# Reading a minibinder's interface, swap by swap

The surface we are looking at belongs to a glyoxalase-like domain-containing protein from Actinomycetes. An 80-residue minibinder covered several of its strands, an acidic turn and the side of a helix, using an N-terminal loop and two helices of its own.

Target sequence: MANHWGGVTIDCIDVERVAAFWSVLLDRQRGPSQPGWVYLGQRGDPQPRLVFQPVKEPKHGKARLHLDVVVDDIAQVVALGGRFTGERHDYDEGVVVVMADPEEHEFCLAQYY

Starting binder: PLFYKKQTPLQKAINEFFKEVSKYFKNADDYKLFDKFQLAVKKGKKEEALKLLEEIKERFDFDDDAQKAYDEALKEIEAN

Structure prediction before any mutation:
């Protein structure tokens, strides 16, 4: 059996708030979890789980990793409470904008033309 | 980023303009106006692009940095 990508864990002060943002953005439902945590997806799903882990320490500085999310319409994400960081890239295939989630976790939205 | 390509001077001016103007965005309609504008630019629809650029300027109260980015975008659009 080969190694595989099992999930991504995001540290949050307010797990419910951050998880709600990503649940709507990705159209992914909560799966089995533990008290105080939220898991989007479950073991065996075709995509890795997204895990929201409660922490006490607030984020400092820019994220060292970020998710790339392909969306049908970047404008829909604006309504979810994400913030534009101001970084944008335009390519023949589509546009990429860099967003921050409710706890300032940076990620990329990509929209194909 | 999922894509890889170097940017033209026009694309760079549009990206710098987005950087300055996106700080004013309050809702999805604000982003949609910008998206219509950049798509018009990408398709070479100069008159449409200039009209939409003016609509963006009229919608927001630009500071000096946003005005500078607007001026550079206008210059690059008119040059192409």
């Amino acid at each position: 059996m080969a190694n595989h990508w099992g999930g991504v864990t995001i540290d949050c002060i307010d797990v419910e708030r951050v998880a709600a943002f990503w649940s709507v953005l990705l159209d992914r439902q909560r799966g089995p979890s533990q008290p105080g945590w939220v898991y989007l997806g479950q073991r065996g799903d075709p995509q890795p789980r997204l895990v929201f882990q409660p922490v006490k320490e607030p984020k400092h500085g820019k994220a060292r990793l970020h998710l790339d999310v392909v969306v049908d319409d970047i404008a829909q994400v604006v309504a979810l409470g994400g913030r534009f960081t101001g970084e944008r890239h335009d390519y023949d295939e589509g546009v990429v904008v860099v967003m921050a989630d409710p706890e300032e976790h940076e990620f990329c939205l990509a929209q194909y033309y | 980023p999922l894509f890889y390509k170097k940017q033209t001077p026009l694309q760079k001016a549009i990206n710098e303009f987005f950087k300055e103007v996106s700080k004013y965005f309050k809702n999805a309609d604000d982003y949609k106006l910008f998206d219509k504008f950049q798509l018009a630019v990408k398709k070479g629809k100069k008159e449409e692009a200039l009209k939409l650029l003016e609509e963006i300027k009229e919608r927001f109260d630009f500071d000096d940095d946003a005005q500078k980015a607007y001026d550079e975008a206008l210059k690059e659009i008119e040059a192409n």

Every structure and every effect on binding here came from a computer model's assessment of the interface, and none was measured. Each mutant was made from, and compared with, the best design up to then, the current lead.

## K32M and F34E

We began in the binder's second helix with K32M and F34E, and predicted affinity decreased. Lys32 had rested against the target's Ala75, and Phe34 against its Arg88. The mutant could not be placed reliably, so we cannot say what replaced those contacts.

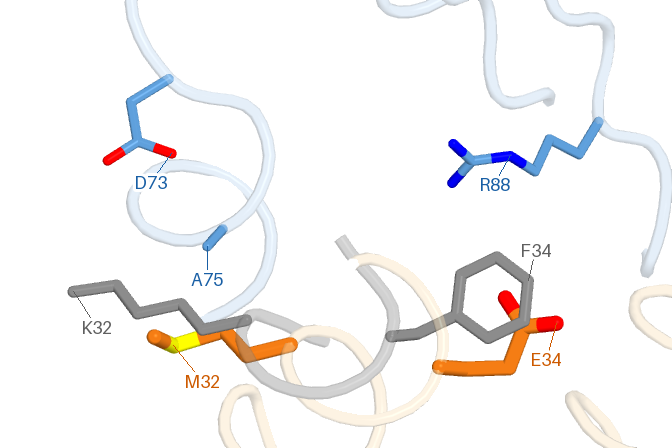
K32M and F34E beside target Asp73, Ala75 and Arg88, with old side chains gray, new ones orange and target residues blue. Throughout, dashed lines are the polar contacts of just the one model drawn; the discussion ignores those that don't recur across predictions.

## K5S

With K5S, in the binder's N-terminal loop, the modelled interaction got much stronger. Lys5 had simply leaned on the target's Tyr91, whereas Ser5 hydrogen-bonded to the target's Asp92 backbone and to Glu93. A small hydroxyl side chain probably let the loop settle closer to this turn, and binder Phe3 now also reached target Val95. This mutant became the current lead.

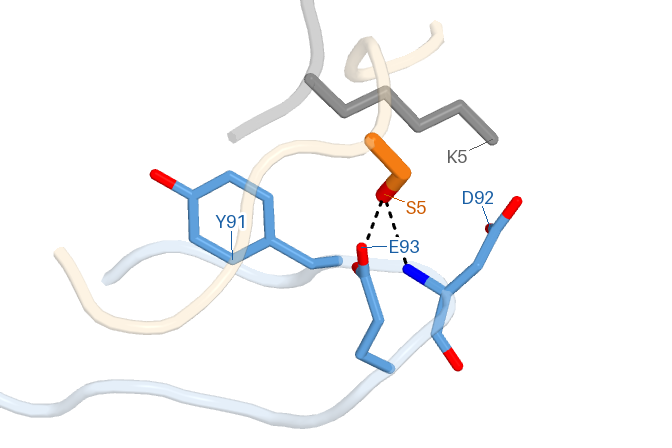
K5S with target Tyr91, Asp92 and Glu93.

## Q11I and K19G

Next came Q11I and K19G in the first helix, and the mutant was predicted to bind far more weakly. Gln11 had lain against target Asp90, which Ile11 only grazed, perhaps because a hydrocarbon offers an acid little. Gly19 traded packing on target Gly86 for a backbone hydrogen bond, but glycine may also have loosened the helix.

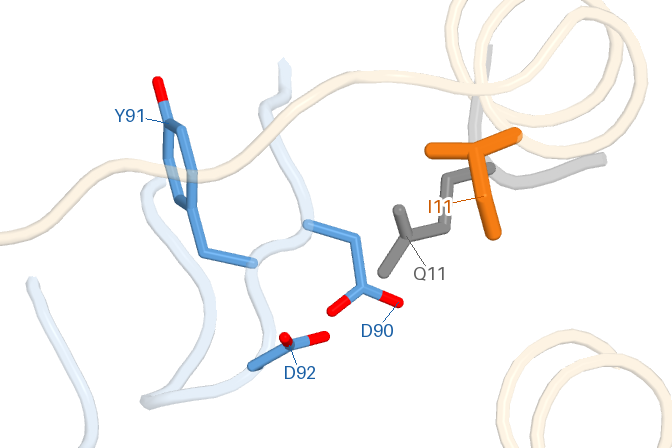
Q11I with target Asp90, Tyr91 and Asp92.

## Y4H and F34E

Pairing Y4H in the loop with F34E in the second helix was predicted to destabilize the complex greatly. Tyr4 had made a backbone hydrogen bond to target Glu93, and Phe34 had covered target Arg88. Neither replacement kept a steady contact, so a glutamate near that arginine did not yield a lasting salt bridge.

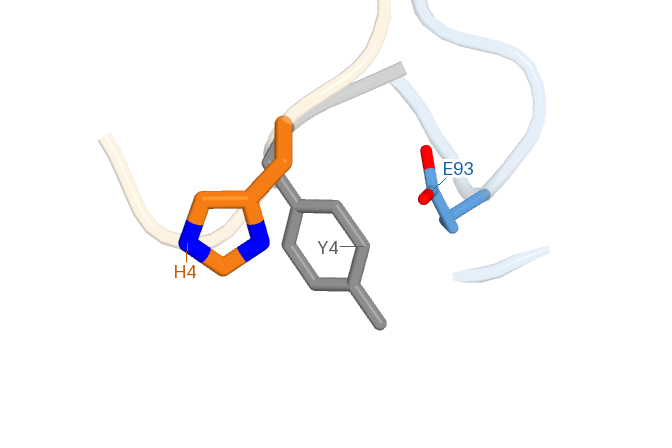
Y4H with target Glu93.

## P1N and D35E

P1N at the binder's tip and D35E in its second helix together increased predicted affinity. Pro1 had touched target Tyr91; Asn1 kept that contact, added a hydrogen bond and reached target Val96. Asp35 had lacked a regular partner, while Glu35 sat near the like charge of target Asp73. Asn1 looked the more helpful, though the swaps were never separated. Both were carried forward.

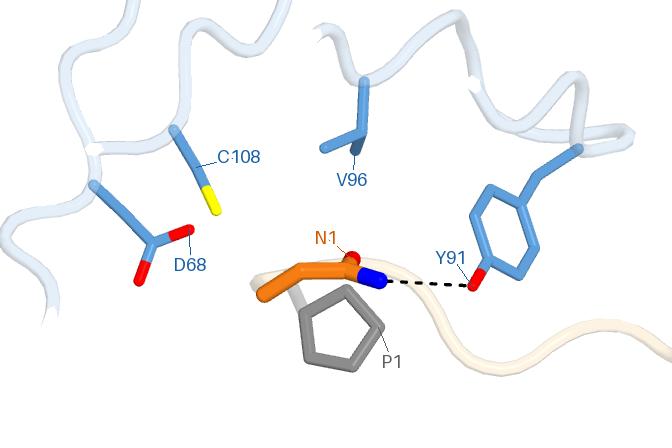
P1N with target Asp68, Tyr91, Val96 and Cys108.

## Q7P

The loop swap Q7P made the modelled interaction weaker. Gln7 had hydrogen-bonded to the backbone of target Asp90 and rested on target Tyr91. Proline, which has no donor to offer, merely brushed Asp90, and those losses probably explained the decline.

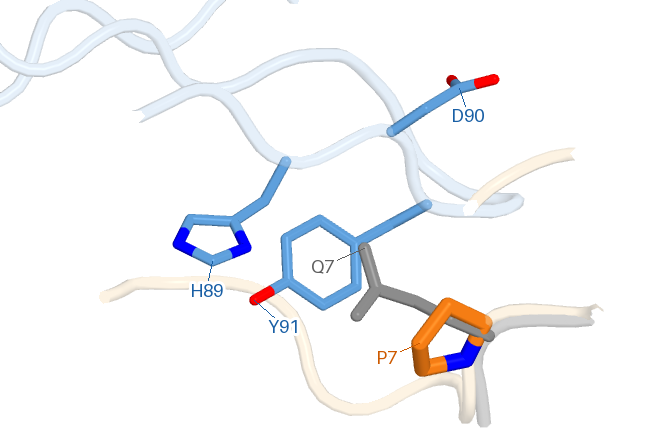
Q7P with target His89, Asp90 and Tyr91.

## Y4F and K32E

With Y4F in the loop and K32E in the second helix, predicted affinity fell. Phe4 kept the backbone bond to target Glu93, and Glu32 still touched target Ala75, although binder Gln11 lost its hydrogen bond to target Asp92. The local contacts explained little; extra negative charge facing an acidic target may have contributed.

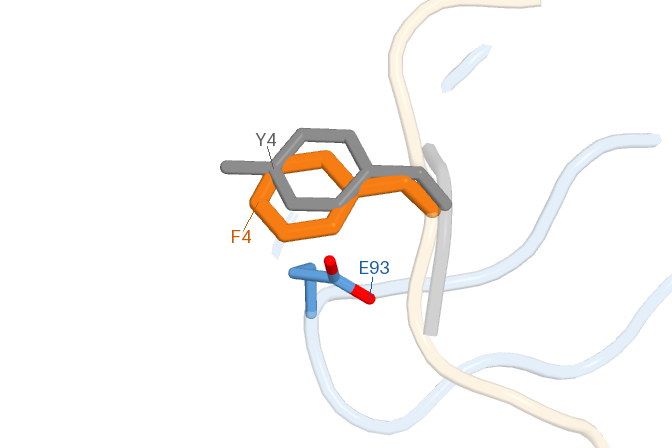
Y4F with target Glu93.

## F3R

The loop mutant F3R was predicted to bind much more weakly. Phe3 had nestled among the target's Tyr91, Glu93, Gly94, Val95, Val96, Ala110 and Tyr112. Arg3 retained only Tyr91, and binder Asn1 lost its hold as well. This largely nonpolar pocket apparently suited an aromatic ring far better than a flexible, charged chain.

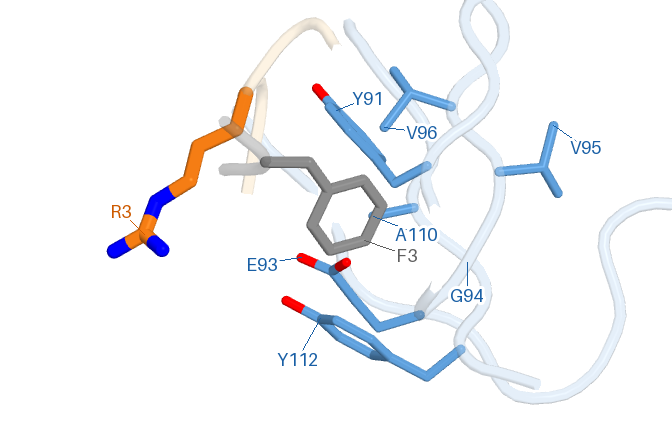
F3R with target residues including Tyr91, Val96, Ala110 and Tyr112.

## F3Y and E35L

F3Y in the loop, combined with E35L in the second helix, sharply decreased predicted affinity. No dependable arrangement of the complex emerged. The added hydroxyl may have fitted poorly in Phe3's pocket, outweighing any relief from removing the charge near target Asp73, but the leucine could also have been responsible.

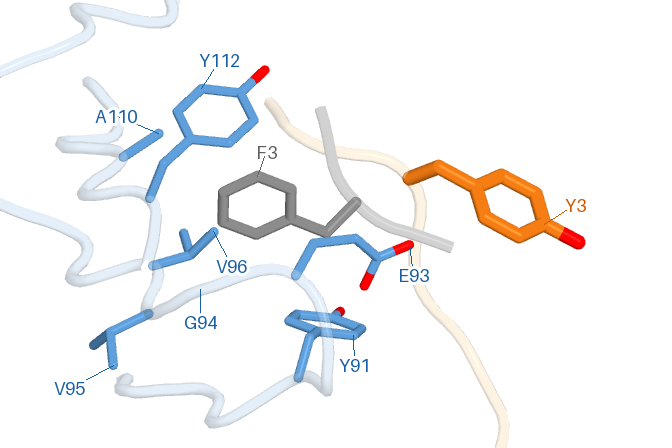
F3Y overlaid on the earlier design's pose, with target residues including Tyr91, Val96 and Tyr112.

## S5I and S22Q

After S5I in the loop and S22Q in the first helix, the modelled interaction got far weaker. The binder's position became uncertain. Isoleucine lacks the hydroxyl that Ser5 had offered the target's Asp92–Glu93 turn, while Ser22 had only skimmed target Phe84 and Gly86. That made S5I the likelier cause, without proving it.

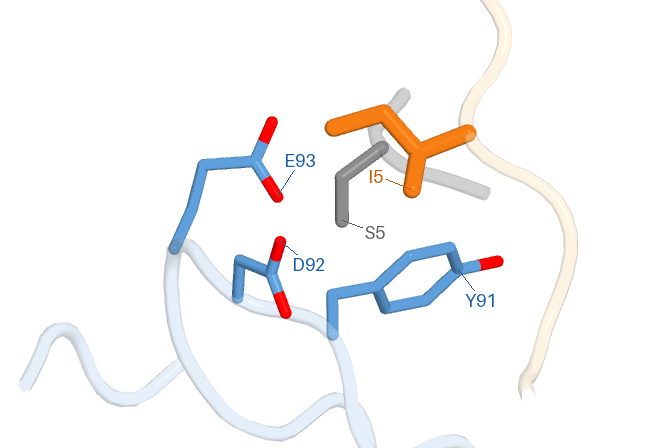
S5I overlaid on the earlier design's pose, with target Tyr91, Asp92 and Glu93.

## Y31M

On its own, Y31M in the second helix was predicted to destabilize the complex severely. Yet Met31 kept tyrosine's contacts with target Ile74, Ala75 and Phe84, and added Val78. Elsewhere, binder Glu35 gained contact with target Ala75, binder Gln38 left target Arg88, and binder Gln7 lost its bond to target Asp90. The rigid ring may have held the helix in a position that served the wider interface.

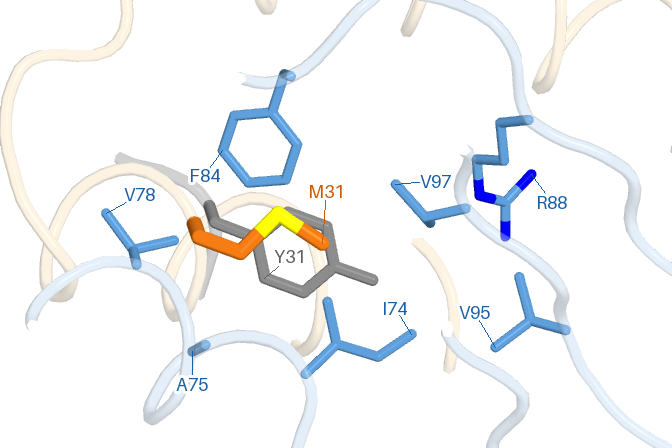
Y31M with target residues including Ile74, Ala75, Val78, Phe84 and Arg88.

## Q7R and F18V

Q7R in the loop and F18V in the first helix brought a large decrease in predicted affinity. The model found no convincing placement. Gln7 had engaged target Asp90 and Tyr91, and Phe18 had spanned target Phe84, Gly86 and Arg88. Valine was probably too short to cover that patch, although either swap could have done the damage.

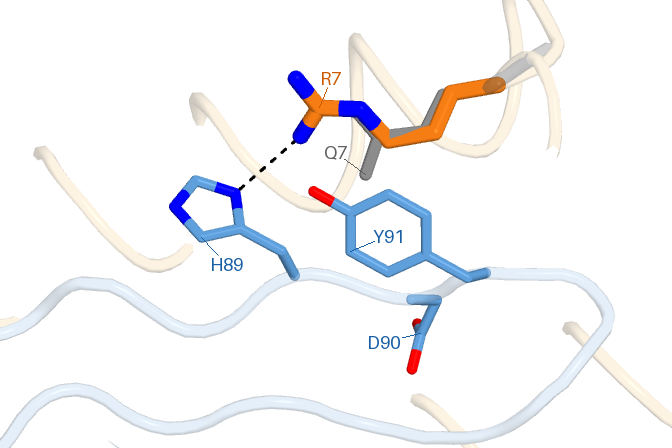
Q7R with target His89, Asp90 and Tyr91.

## F3I and Q11M

The mutant carrying F3I in the loop and Q11M in the first helix was predicted to bind far more weakly. Of Phe3's whole pocket, Ile3 only grazed target Tyr91, and binder Asn1 came away again. Met11 lost glutamine's hydrogen bond to target Asp92 and scarcely met Asp90. Hydrophobicity alone did not preserve the contacts at either position.

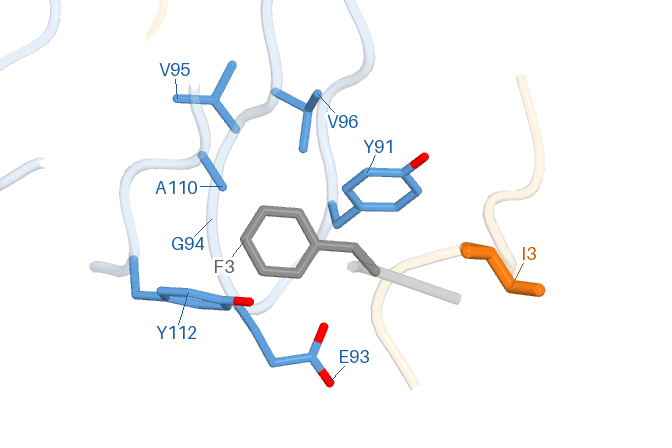
F3I with target residues including Tyr91, Val95, Val96 and Tyr112.

## K19L

K19L, in the first helix, weakened the modelled interaction greatly. Lys19 had touched only target Gly86, yet the leucine mutant had no trustworthy docking position. So modest a contact did not explain the result, though losing a positive charge near an acidic surface might have mattered, here and in the mutant carrying K19G.

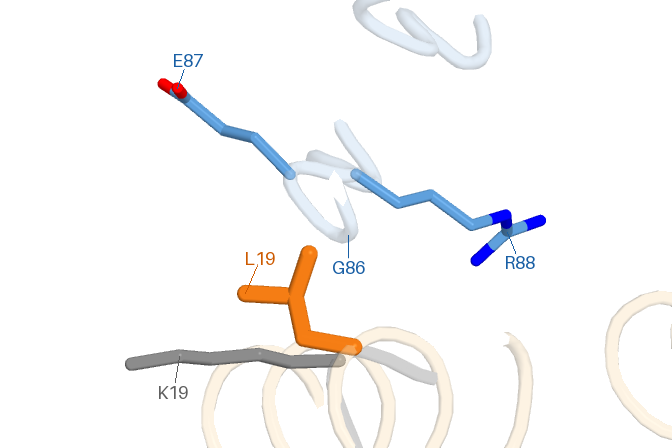
K19L overlaid on the earlier design's pose, with target Gly86, Glu87 and Arg88.

## N15S and Q38S

N15S and Q38S, in the first and second helices, were predicted to stabilize the complex. Asn15 had lain against target Arg88 and His89 and bonded to the Asp90 backbone; Ser15 bonded to the Arg88 backbone instead. Gln38 had hydrogen-bonded to target Arg88, Asp90 and Tyr113, while Ser38 kept only Arg88.

Meanwhile, binder Tyr31 gained a hydrogen bond to target Arg88, and binder Lys42 another to the backbone of target Asp92, although binder Lys19 left Gly86. The smaller side chains perhaps let their neighbours seat better. Both swaps entered the current lead, with the credit shared.

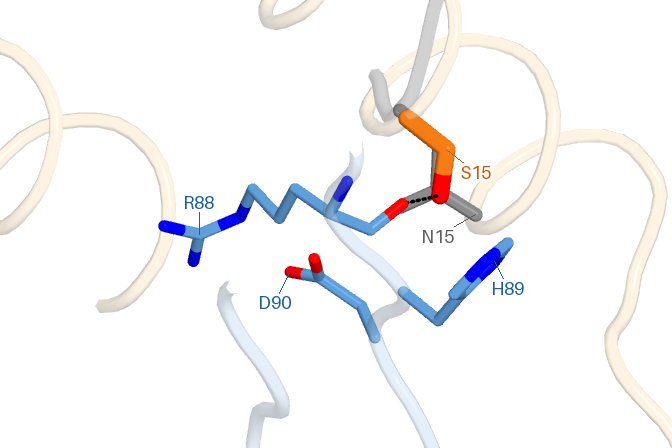
N15S with target Arg88, His89 and Asp90.

## Q7H and Q11V

With Q7H in the loop and Q11V in the first helix, predicted affinity dropped steeply. Between them, the glutamines had flanked target Tyr91 and hydrogen-bonded to the target's Asp90 backbone and Asp92. The mutant's placement was unresolved, but histidine and valine probably could not reproduce that network.

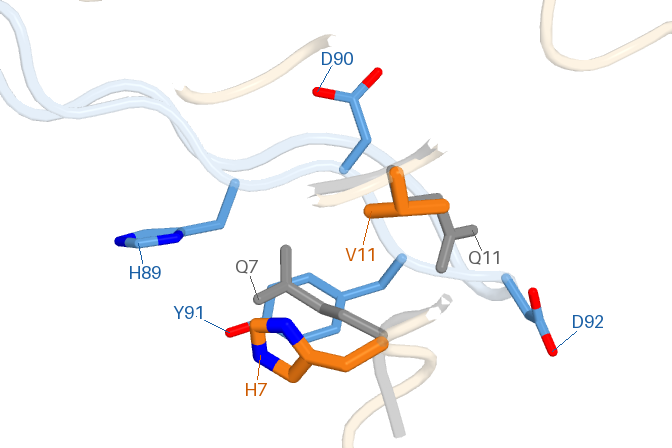
Q7H and Q11V overlaid on the earlier design's pose, with target His89, Asp90, Tyr91 and Asp92.

## What this target wanted

The best design overall carried P1N, K5S, N15S, D35E and Q38S. It was predicted to bind far more tightly than the starting binder, with a confidently modelled interface.

Final binder: NLFYSKQTPLQKAISEFFKEVSKYFKNADDYKLFEKFSLAVKKGKKEEALKLLEEIKERFDFDDDAQKAYDEALKEIEAN

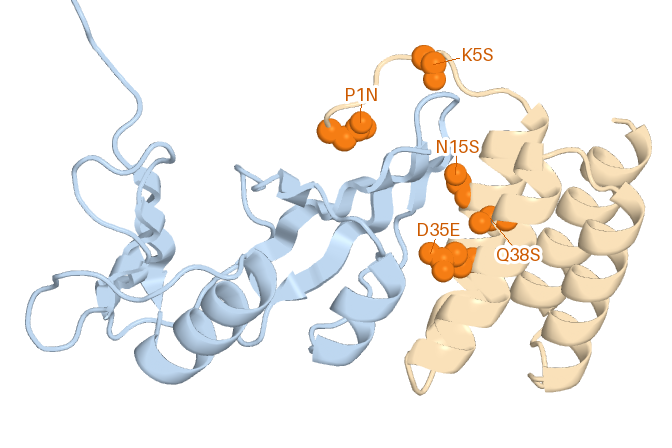
The whole final complex, with the target pale blue, the binder pale orange and side chains that differ from the start as orange spheres.

In the binder's loop, the predictions favored phenylalanine at position 3, filling the pocket around target Tyr91, Val96 and Tyr112. Around it they favored neutral hydrogen bonders, Asn1, Ser5, Gln7 and the first helix's Gln11, engaging the target from Asp90 to Glu93.

Along the binder's helices, the favored design kept aromatic rings at 18, 31 and 34, over the target patch formed by Ile74, Phe84 and Arg88. It also had small serines at 15 and 38 bonding to that arginine, and retained Lys19.

The predictions argued against arginine at binder position 3, proline at 7, leucine at 19 and methionine at 31. Less directly, since these swaps came in pairs, they disfavored tyrosine or isoleucine at 3, nonpolar side chains at 5 and 11, and glutamate at 32 or 34.